The surface this antibody covers on bacterial arsenate reductase is a patchwork of loops, edged by short stretches of helix and strand. Prolines and other nonpolar side chains sit there among several charged ones.

The target sequence: MTLYGLPTCSLCAAALKAFAAADIAVTFRDIRADPLTAEEWAPLIHEFGSTLIDRKSPAYRSLSAFLRESDTDAQLLANPVLMARPVITDGTRFTLGWDAPQQAAWGL

The starting antibody Fv: VH: EVQLAESGGGLVQPGGSLRLSCAASGFKFSMFPMHWVRQVTGNGLEWVSTISVGGSTEYSDSVKGRFTVSRENAKNALFLQINGLRAGDTAVYYCARDEGEDGTILDLWGRGTLVTVSS VL: DIQMTQSPSSLSASLGDRVTITCRASQTIGDDLNWYQQKPGKAPKLLIYGASHLFIGVPSRFSGSGSGTDFTLTISSLQPEDFATYYCQQNYRGTPLTFGQGTRLEIK

Modelled complex:
């Protein structure tokens, strides 16, 4: 099971803490320090489409006009911090965010 | 292993120069703004310089015109050329990774390298 | 430049004590404040970012609060490894970055 996020993301930290308290093993993937390949992005983009982009983020406001008009995959390859966080998957189930429905999906 | 390692410190005379290096490992160096921060023995921390992902540089007023920050992404390296050294520049010099999105958050620091300016 | 003033400059405390350290900015900085811990001979470590967000892996006995000009770091039950110097740092609108002068926490 993998959590994709940033170490300075409060929802990512909350999720990791909750998994640890429940003795659920999770691998943290720091998407900025260890960027995803196009192949790794593909299943996440398939699942979430354009909702994977955090359009309210500072990173989104800083995009060039060219990148702002680009497809989701081009945007994330150029700047992985655009990804809405956390994304959690065991390879079959995928969740985005850390509200009550996402917590319940992982038995929390 | 994710780490930063500074080198190039030493004893110099006033007016002298040193070139400090910072080696990064275990992460995609080119994705991060980088900073130099110094600490005078028995005193607090002072920001020295910043270099952005795109290579833009900024300097504290105390070092402008004397210090030059640079980076070589292909070598995972950050540099600080420090010239016209004064007694007030005696400090431990840290390199630090900026994890912030909208403001500076220094989440990874090196061990530091000591610069001593003799009297 | 934005000046950061910490109080107290030093304090002595016993194991298990609740410890509070304050930081005041010379102008409003929203929540653009970080807290660092530094032990002798070592580099600072990030504890809190954005005034109140616990950095990944930091013990939950640490907490931060405040906004505007007045900020507080709290250690709810002091442990032996918490004896260190603590620094606040503002990151309001980029550079120059400024740090508080530090608060040295010593064993009583």
């Amino acid at each position: 099971m993998t959590l994709y996020g940033l170490p300075t993301c409060s929802l990512c930290a909350a999720a990791l803490k909750a998994f640890a308290a429940a003795d659920i093993a999770v691998t943290f993937r720091d998407i900025r320090a260890d960027p995803l390949t196009a192949e790794e992005w593909a299943p996440l983009i398939h699942e979430f489409g354009s909702t994977l982009i955090d359009r309210k983020s500072p990173a989104y406001r800083s995009l060039s006009a060219f990148l702002r008009e680009s497809d989701t995959d081009a945007q994330l390859l150029a700047n992985p911090v655009l990804m809405a966080r956390p994304v959690i998957t065991d390879g079959t189930r995928f969740t985005l965010g850390w509200d009550a429905p996402q917590q319940a999906a992982w038995g929390l | 292993e994710v780490q930063l390692a500074e080198s190039g410190g030493g004893l110099v005379q006033p007016g002298g120069s040193l070139r400090l290096s910072c080696a990064a490992s275990g992460f995609k160096f080119s994705m991060f703004p980088m900073h130099w921060v110094r600490q005078v023995t028995g005193n607090g921390l002072e920001w020295v310089s910043t270099i952005s992902v795109g290579g833009s540089t900024e300097y504290s007023d105390s070092v402008k015109g004397r210090f030059t920050v640079s980076r070589e992404n292909a070598k995972n390296a950050l540099f600080l050329q420090i010239n016209g050294l004064r007694a007030g520049d005696t400090a431990v010099y840290y390199c630090a990774r900026d994890e912030g999105e909208d403001g500076t958050i220094l989440d990874l620091w090196g061990r530091g390298t000591l610069v001593t300016v003799s009297s | 430049d934005i000046q950061m003033t910490q109080s107290p400059s030093s304090l002595s405390a016993s194991l298990g004590d609740r410890v509070t350290i304050t930081c005041r900015a010379s102008q409003t900085i929203g929540d653009d404040l970080n807290w660092y811990q530094q032990k002798p001979g070592k580099a600072p470590k990030l504890l809190i970012y954005g005034a109140s967000h616990l950095f990944i892996g930091v013990p939950s006995r640490f907490s931060g609060s405040g906004s505007g000009t007045d900020f507080t770091l709290t250690i709810s039950s002091l442990q032996p490894e918490d004896f260190a110097t603590y620094y606040c740092q503002q990151n309001y609108r980029g550079t120059p970055l400024t740090f508080g002068q530090g608060t040295r926490l010593e064993i009583k």

Antibody residues are marked heavy or light and numbered sequentially along each chain, and unmarked residues belong to the target. Every structure here, and every shift in binding, comes from prediction and not from experiment.

At the start, the heavy chain's first and third binding loops, CDR-H1 and CDR-H3, gather around R32 and A33, while the light chain's CDR-L2 region lies along P7 to S10. Each round alters the reference, meaning the best design so far, which is initially this one.

The first round pairs heavy I105T with light L54A and scores level with the reference. Heavy I105, in CDR-H3, rests against T8, which the smaller threonine hardly reaches. Light 54 only grazes A13 as either leucine or alanine. Trimming these contacts seems to cost little, but neither change is kept.

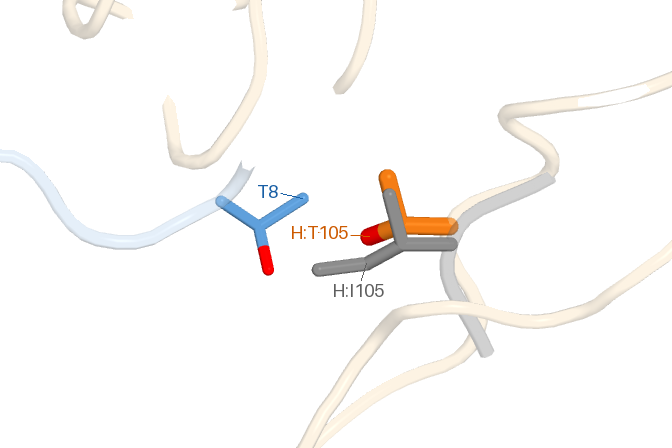
Heavy I105T beside T8, with the old side chain in gray, the new one in orange and the target in blue. Throughout, dashed lines are the polar contacts of just the one model drawn; the text counts only contacts that most of the models share.

Heavy R97K, heavy E99Q and light I56A together score far below the reference. The variant has no reliable pose, so only the old contacts can guide us. Heavy R97 brushes A33, heavy E99 lies against P7 and T8, and light I56 nestles among P7, L16 and F28. Alanine would leave that nonpolar patch largely uncovered, though any of the three changes could be responsible.

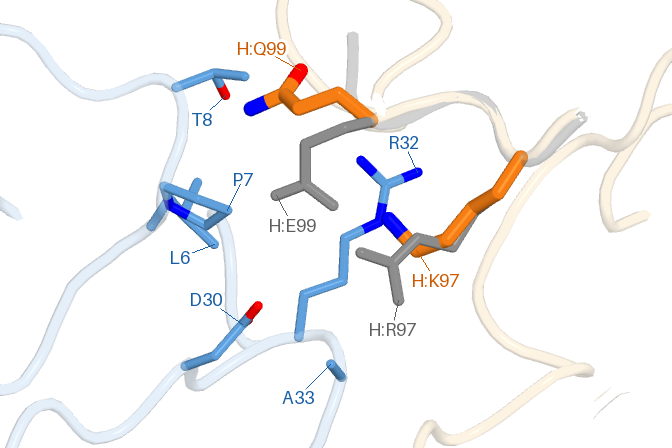
Heavy E99Q and R97K overlaid on the reference pose, near P7, T8, D30 and R32.

Next, heavy F27L with light Y49N scores below the reference. Leucine loses the ring's contact with A33, and neighboring heavy K28 lets go of A33 and P35. Light Y49, a framework residue, hydrogen bonds to the backbone of T8, C9 and S10, whereas the shorter asparagine reaches only T8. Both chains give something up, so the cost cannot be assigned to either.

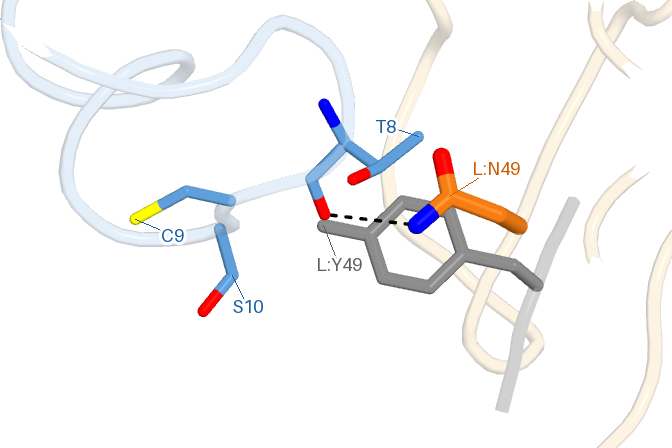
Light Y49N alongside T8, C9 and S10.

A round combining heavy K28R, heavy F32Y and light I56P also lands below the reference. Arginine keeps the contact with P35 but lacks the backbone hydrogen bond to A33, and both the new tyrosine and heavy F27 lose touch with A33. Proline holds P7 without reaching L16 or F28. Heavy E99 gains a salt bridge to R32, apparently too little to offset the thinner packing and lost hydrogen bonds.

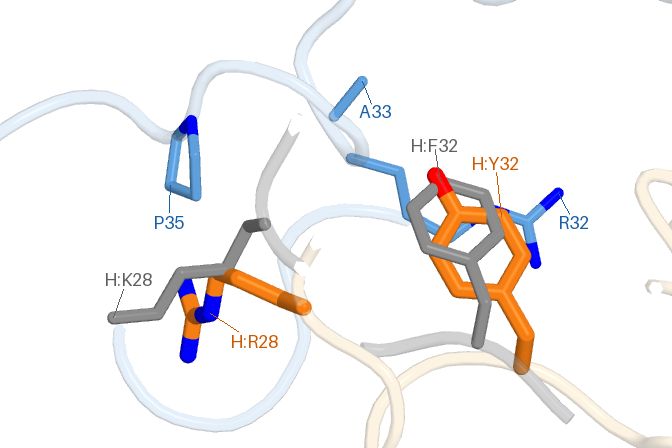
Heavy K28R and F32Y with R32, A33 and P35.

With heavy F27L, R97V and D107N, the design scores far below the reference. No dependable pose emerges. Heavy F27 packs against A33 in the reference, but heavy R97 and D107 only skim the target, so contacts explain little. Those two flank the base of CDR-H3, where removing charges might disturb the loop's shape.

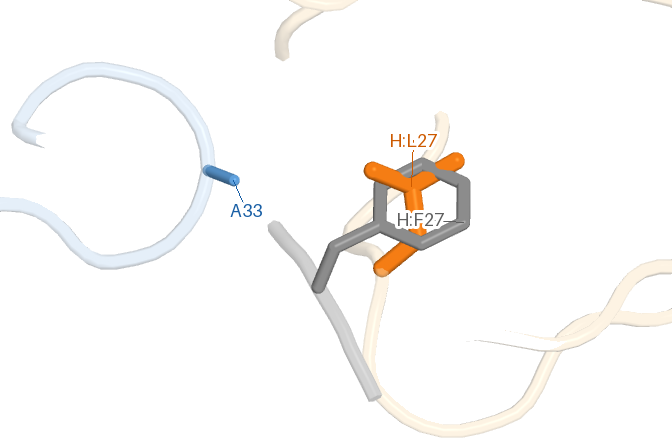
Heavy F27L placed on the reference pose, next to A33.

Heavy E99D, on its own, scores above the reference and takes its place. Glutamate touches P7 and T8 and bonds to R32 through its backbone. Aspartate, one carbon shorter, gives up P7 but forms a salt bridge with R32 and a backbone hydrogen bond to T8. The like charge of D30 remains close, so the gain may come from a better fit of the acid beside the arginine.

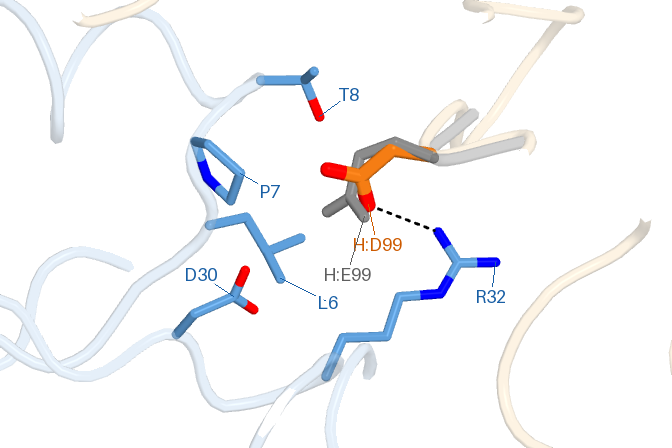
Heavy E99D among L6, P7, T8, D30 and R32.

Heavy D107A and light L54Q come next, and the pair scores above the reference. Alanine drops a marginal contact with P7. Glutamine hydrogen bonds to K17, which leucine could only brush, and the nearby backbone joins in, with light I56 bonding to P7 and light V58 to K17. Heavy D99 loses T8, and heavy M31 trades packing on P35 for R32. The new bonds are a plausible source of the gain, though neither change is tested alone. Both carry forward.

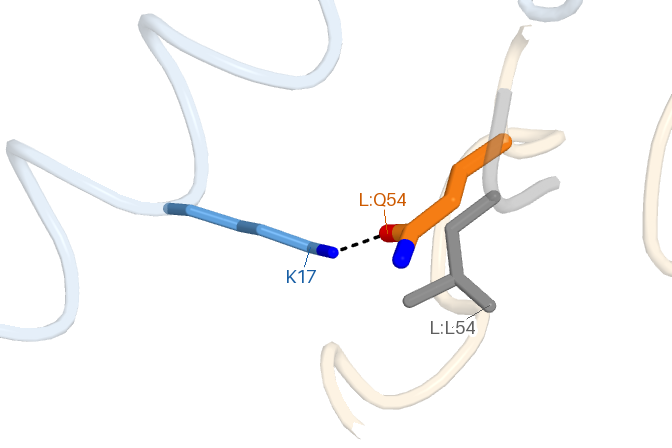
Light L54Q and the target's K17.

The trio of heavy M31W, F32Q and E101Y scores far below the reference. Its placement on the target is uncertain. In the reference, heavy M31 and F32 pack around R32, and heavy E101 pairs with R85. A bulkier residue, a lost ring and a lost charge could each upset that arrangement.

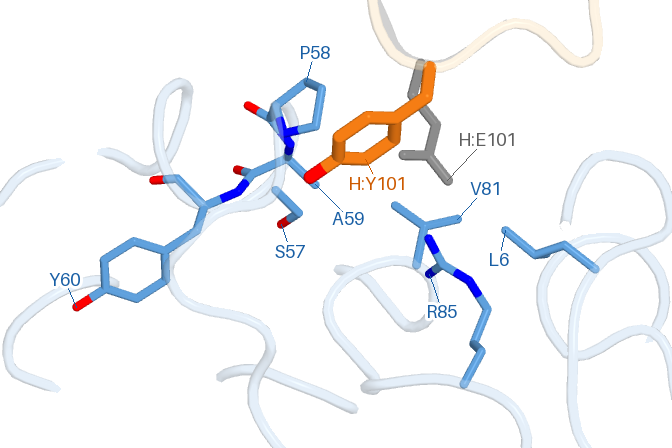
Heavy E101Y superimposed on the reference pose, near P58, V81 and R85.

Heavy G54E, in CDR-H2, scores about the same as the reference. Neither glycine nor glutamate makes a lasting contact with the target, so the added charge presumably has nothing to act on. Glycine stays.

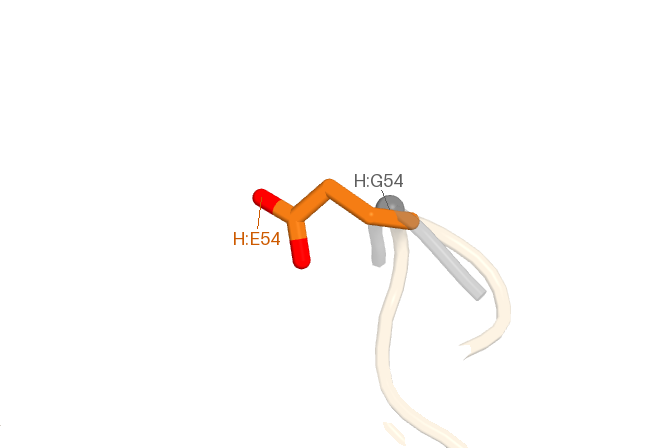
Heavy G54E, with no target residue close enough to show.

Changing three heavy residues, M31S, R97G and D99N, puts the score far below the reference. There is no trustworthy pose to inspect. Serine offers much less than methionine to pack against R32 and P80, and asparagine removes the negative charge near R32. This is also another steep drop involving heavy R97, which hints at a structural role without proving one.

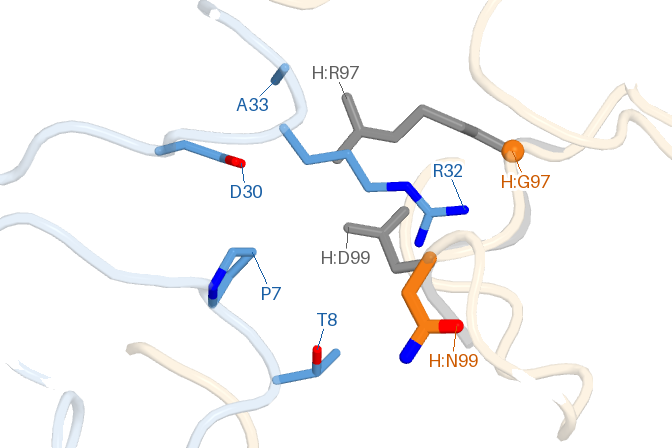
Heavy D99N and R97G set on the reference pose, around D30, R32 and A33.

Light Q54E scores on a par with the reference. The hydrogen bond to K17 becomes a salt bridge, with no clear benefit. A neutral polar partner seems enough for this lysine, perhaps because a charge costs more to strip of water. Glutamine is retained.

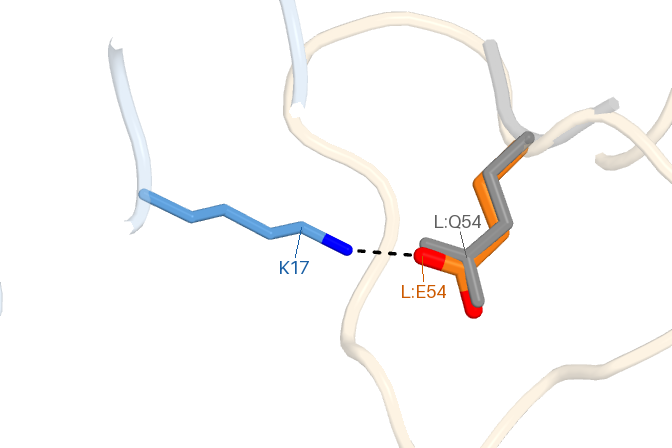
Light Q54E facing K17.

Heavy D98A, heavy D99F and light F55Y together fall far below the reference. The prediction settles on no convincing pose. Two acids disappear from beside R32, one replaced by a large ring, and a hydroxyl is added where light F55 lies on P7 and T8. Losing the acids is a reasonable suspect, but the three effects cannot be separated.

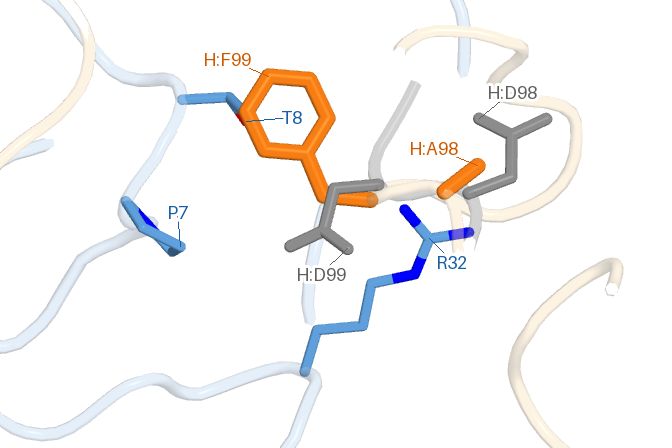
Heavy D99F and D98A overlaid on the reference pose, with P7, T8 and R32.

Heavy P33Q leaves the score essentially unchanged. This CDR-H1 proline only grazes R32, and glutamine finds no steady partner. The position appears to add little, and the reference stands.

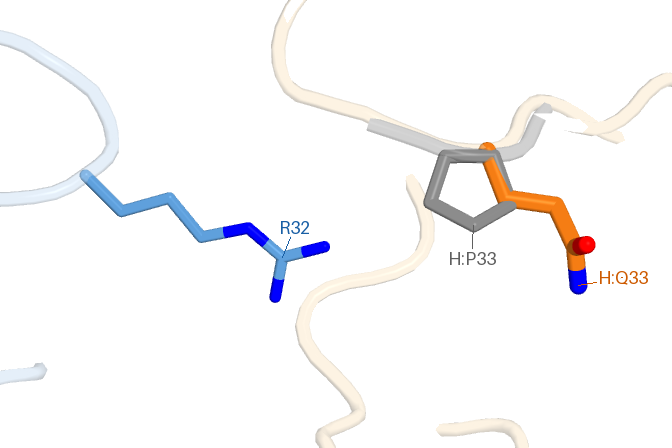
Heavy P33Q near R32.

Heavy D102E, light Y49T and light H53G score above the reference, and all three are adopted. At heavy 102 in CDR-H3, the longer glutamate still rests on P58 and now reaches R61 to form a salt bridge. Threonine gives up the tyrosine's hydrogen bonds to T8, C9 and S10, while light 53 barely meets S10 before or after. The new ion pair is the likeliest explanation, although the smaller light residues could contribute. In this setting, at least, the tyrosine's bonds are dispensable.

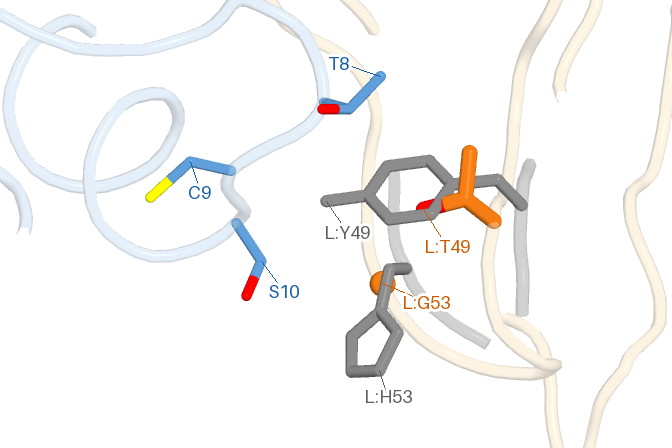
Light Y49T and H53G beside T8, C9 and S10.

Heavy P33V, E102Y and I105N score below the reference. Tyrosine keeps the contact with P58 but loses the salt bridge to R61. Asparagine pulls back from T8, valine makes no steady contact, and heavy M31 loses its backbone bond to R32, while heavy E101 picks up L6. Since earlier changes at heavy 33 and 105 are tolerated, suspicion falls mainly on the missing charge at heavy 102.

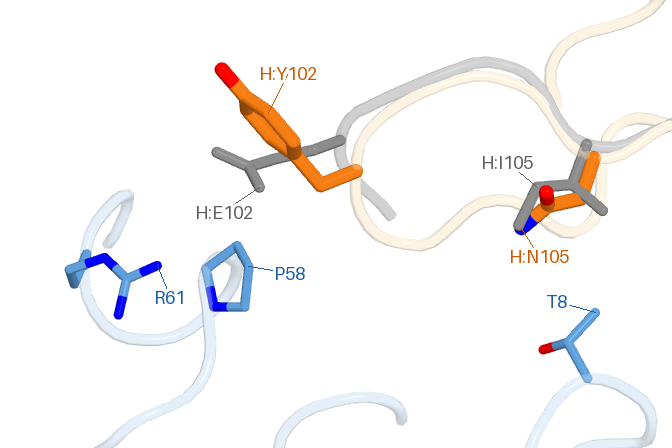
Heavy E102Y and I105N with T8, P58 and R61.

The best design overall carries heavy E99D, D102E and D107A with light Y49T, H53G and L54Q. It scores far above the start, with a confidently predicted interface.

Its sequence: VH: EVQLAESGGGLVQPGGSLRLSCAASGFKFSMFPMHWVRQVTGNGLEWVSTISVGGSTEYSDSVKGRFTVSRENAKNALFLQINGLRAGDTAVYYCARDDGEEGTILALWGRGTLVTVSS VL: DIQMTQSPSSLSASLGDRVTITCRASQTIGDDLNWYQQKPGKAPKLLITGASGQFIGVPSRFSGSGSGTDFTLTISSLQPEDFATYYCQQNYRGTPLTFGQGTRLEIK

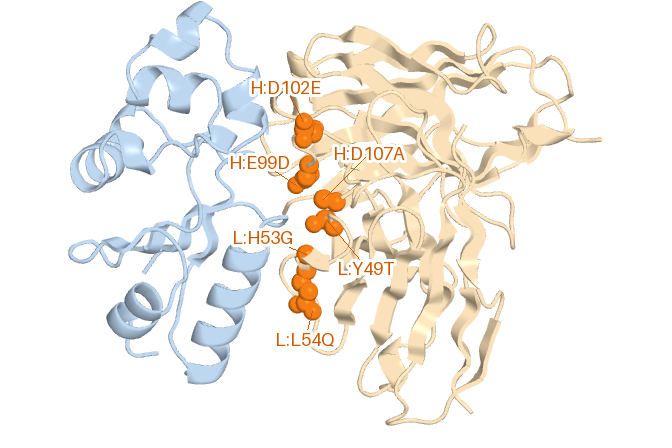
The final complex, with the target in pale blue, the antibody in pale orange and the side chains that differ from the start as orange spheres.

The predictions favor a binder that meets this target's arginines with acids of the right reach: aspartate at heavy 99 near R32, and glutamates at heavy 101 and 102 for R85 and R61. R32 is the hub, hydrogen bonded in the final model by the backbones of heavy M31, D99 and G100. The salt bridge first seen from heavy D99 does not persist there, so the reason aspartate is preferred remains uncertain.

Around those charges, the favored designs keep nonpolar packing. Heavy F27 and F32 cover A33, heavy M31 lies on R32 and P80, light F55 rests on P7 and T8, and light I56 fills the patch formed by P7, L16 and F28. At light 54, glutamine or glutamate suits K17, and small residues are acceptable at light 49 and 53.

The changes to avoid are those that remove the acids facing the arginines, thin the packing on A33 or around light I56, or replace heavy R97. Those warnings all come from changes made in groups, so they point to sensitive regions more firmly than to single residues.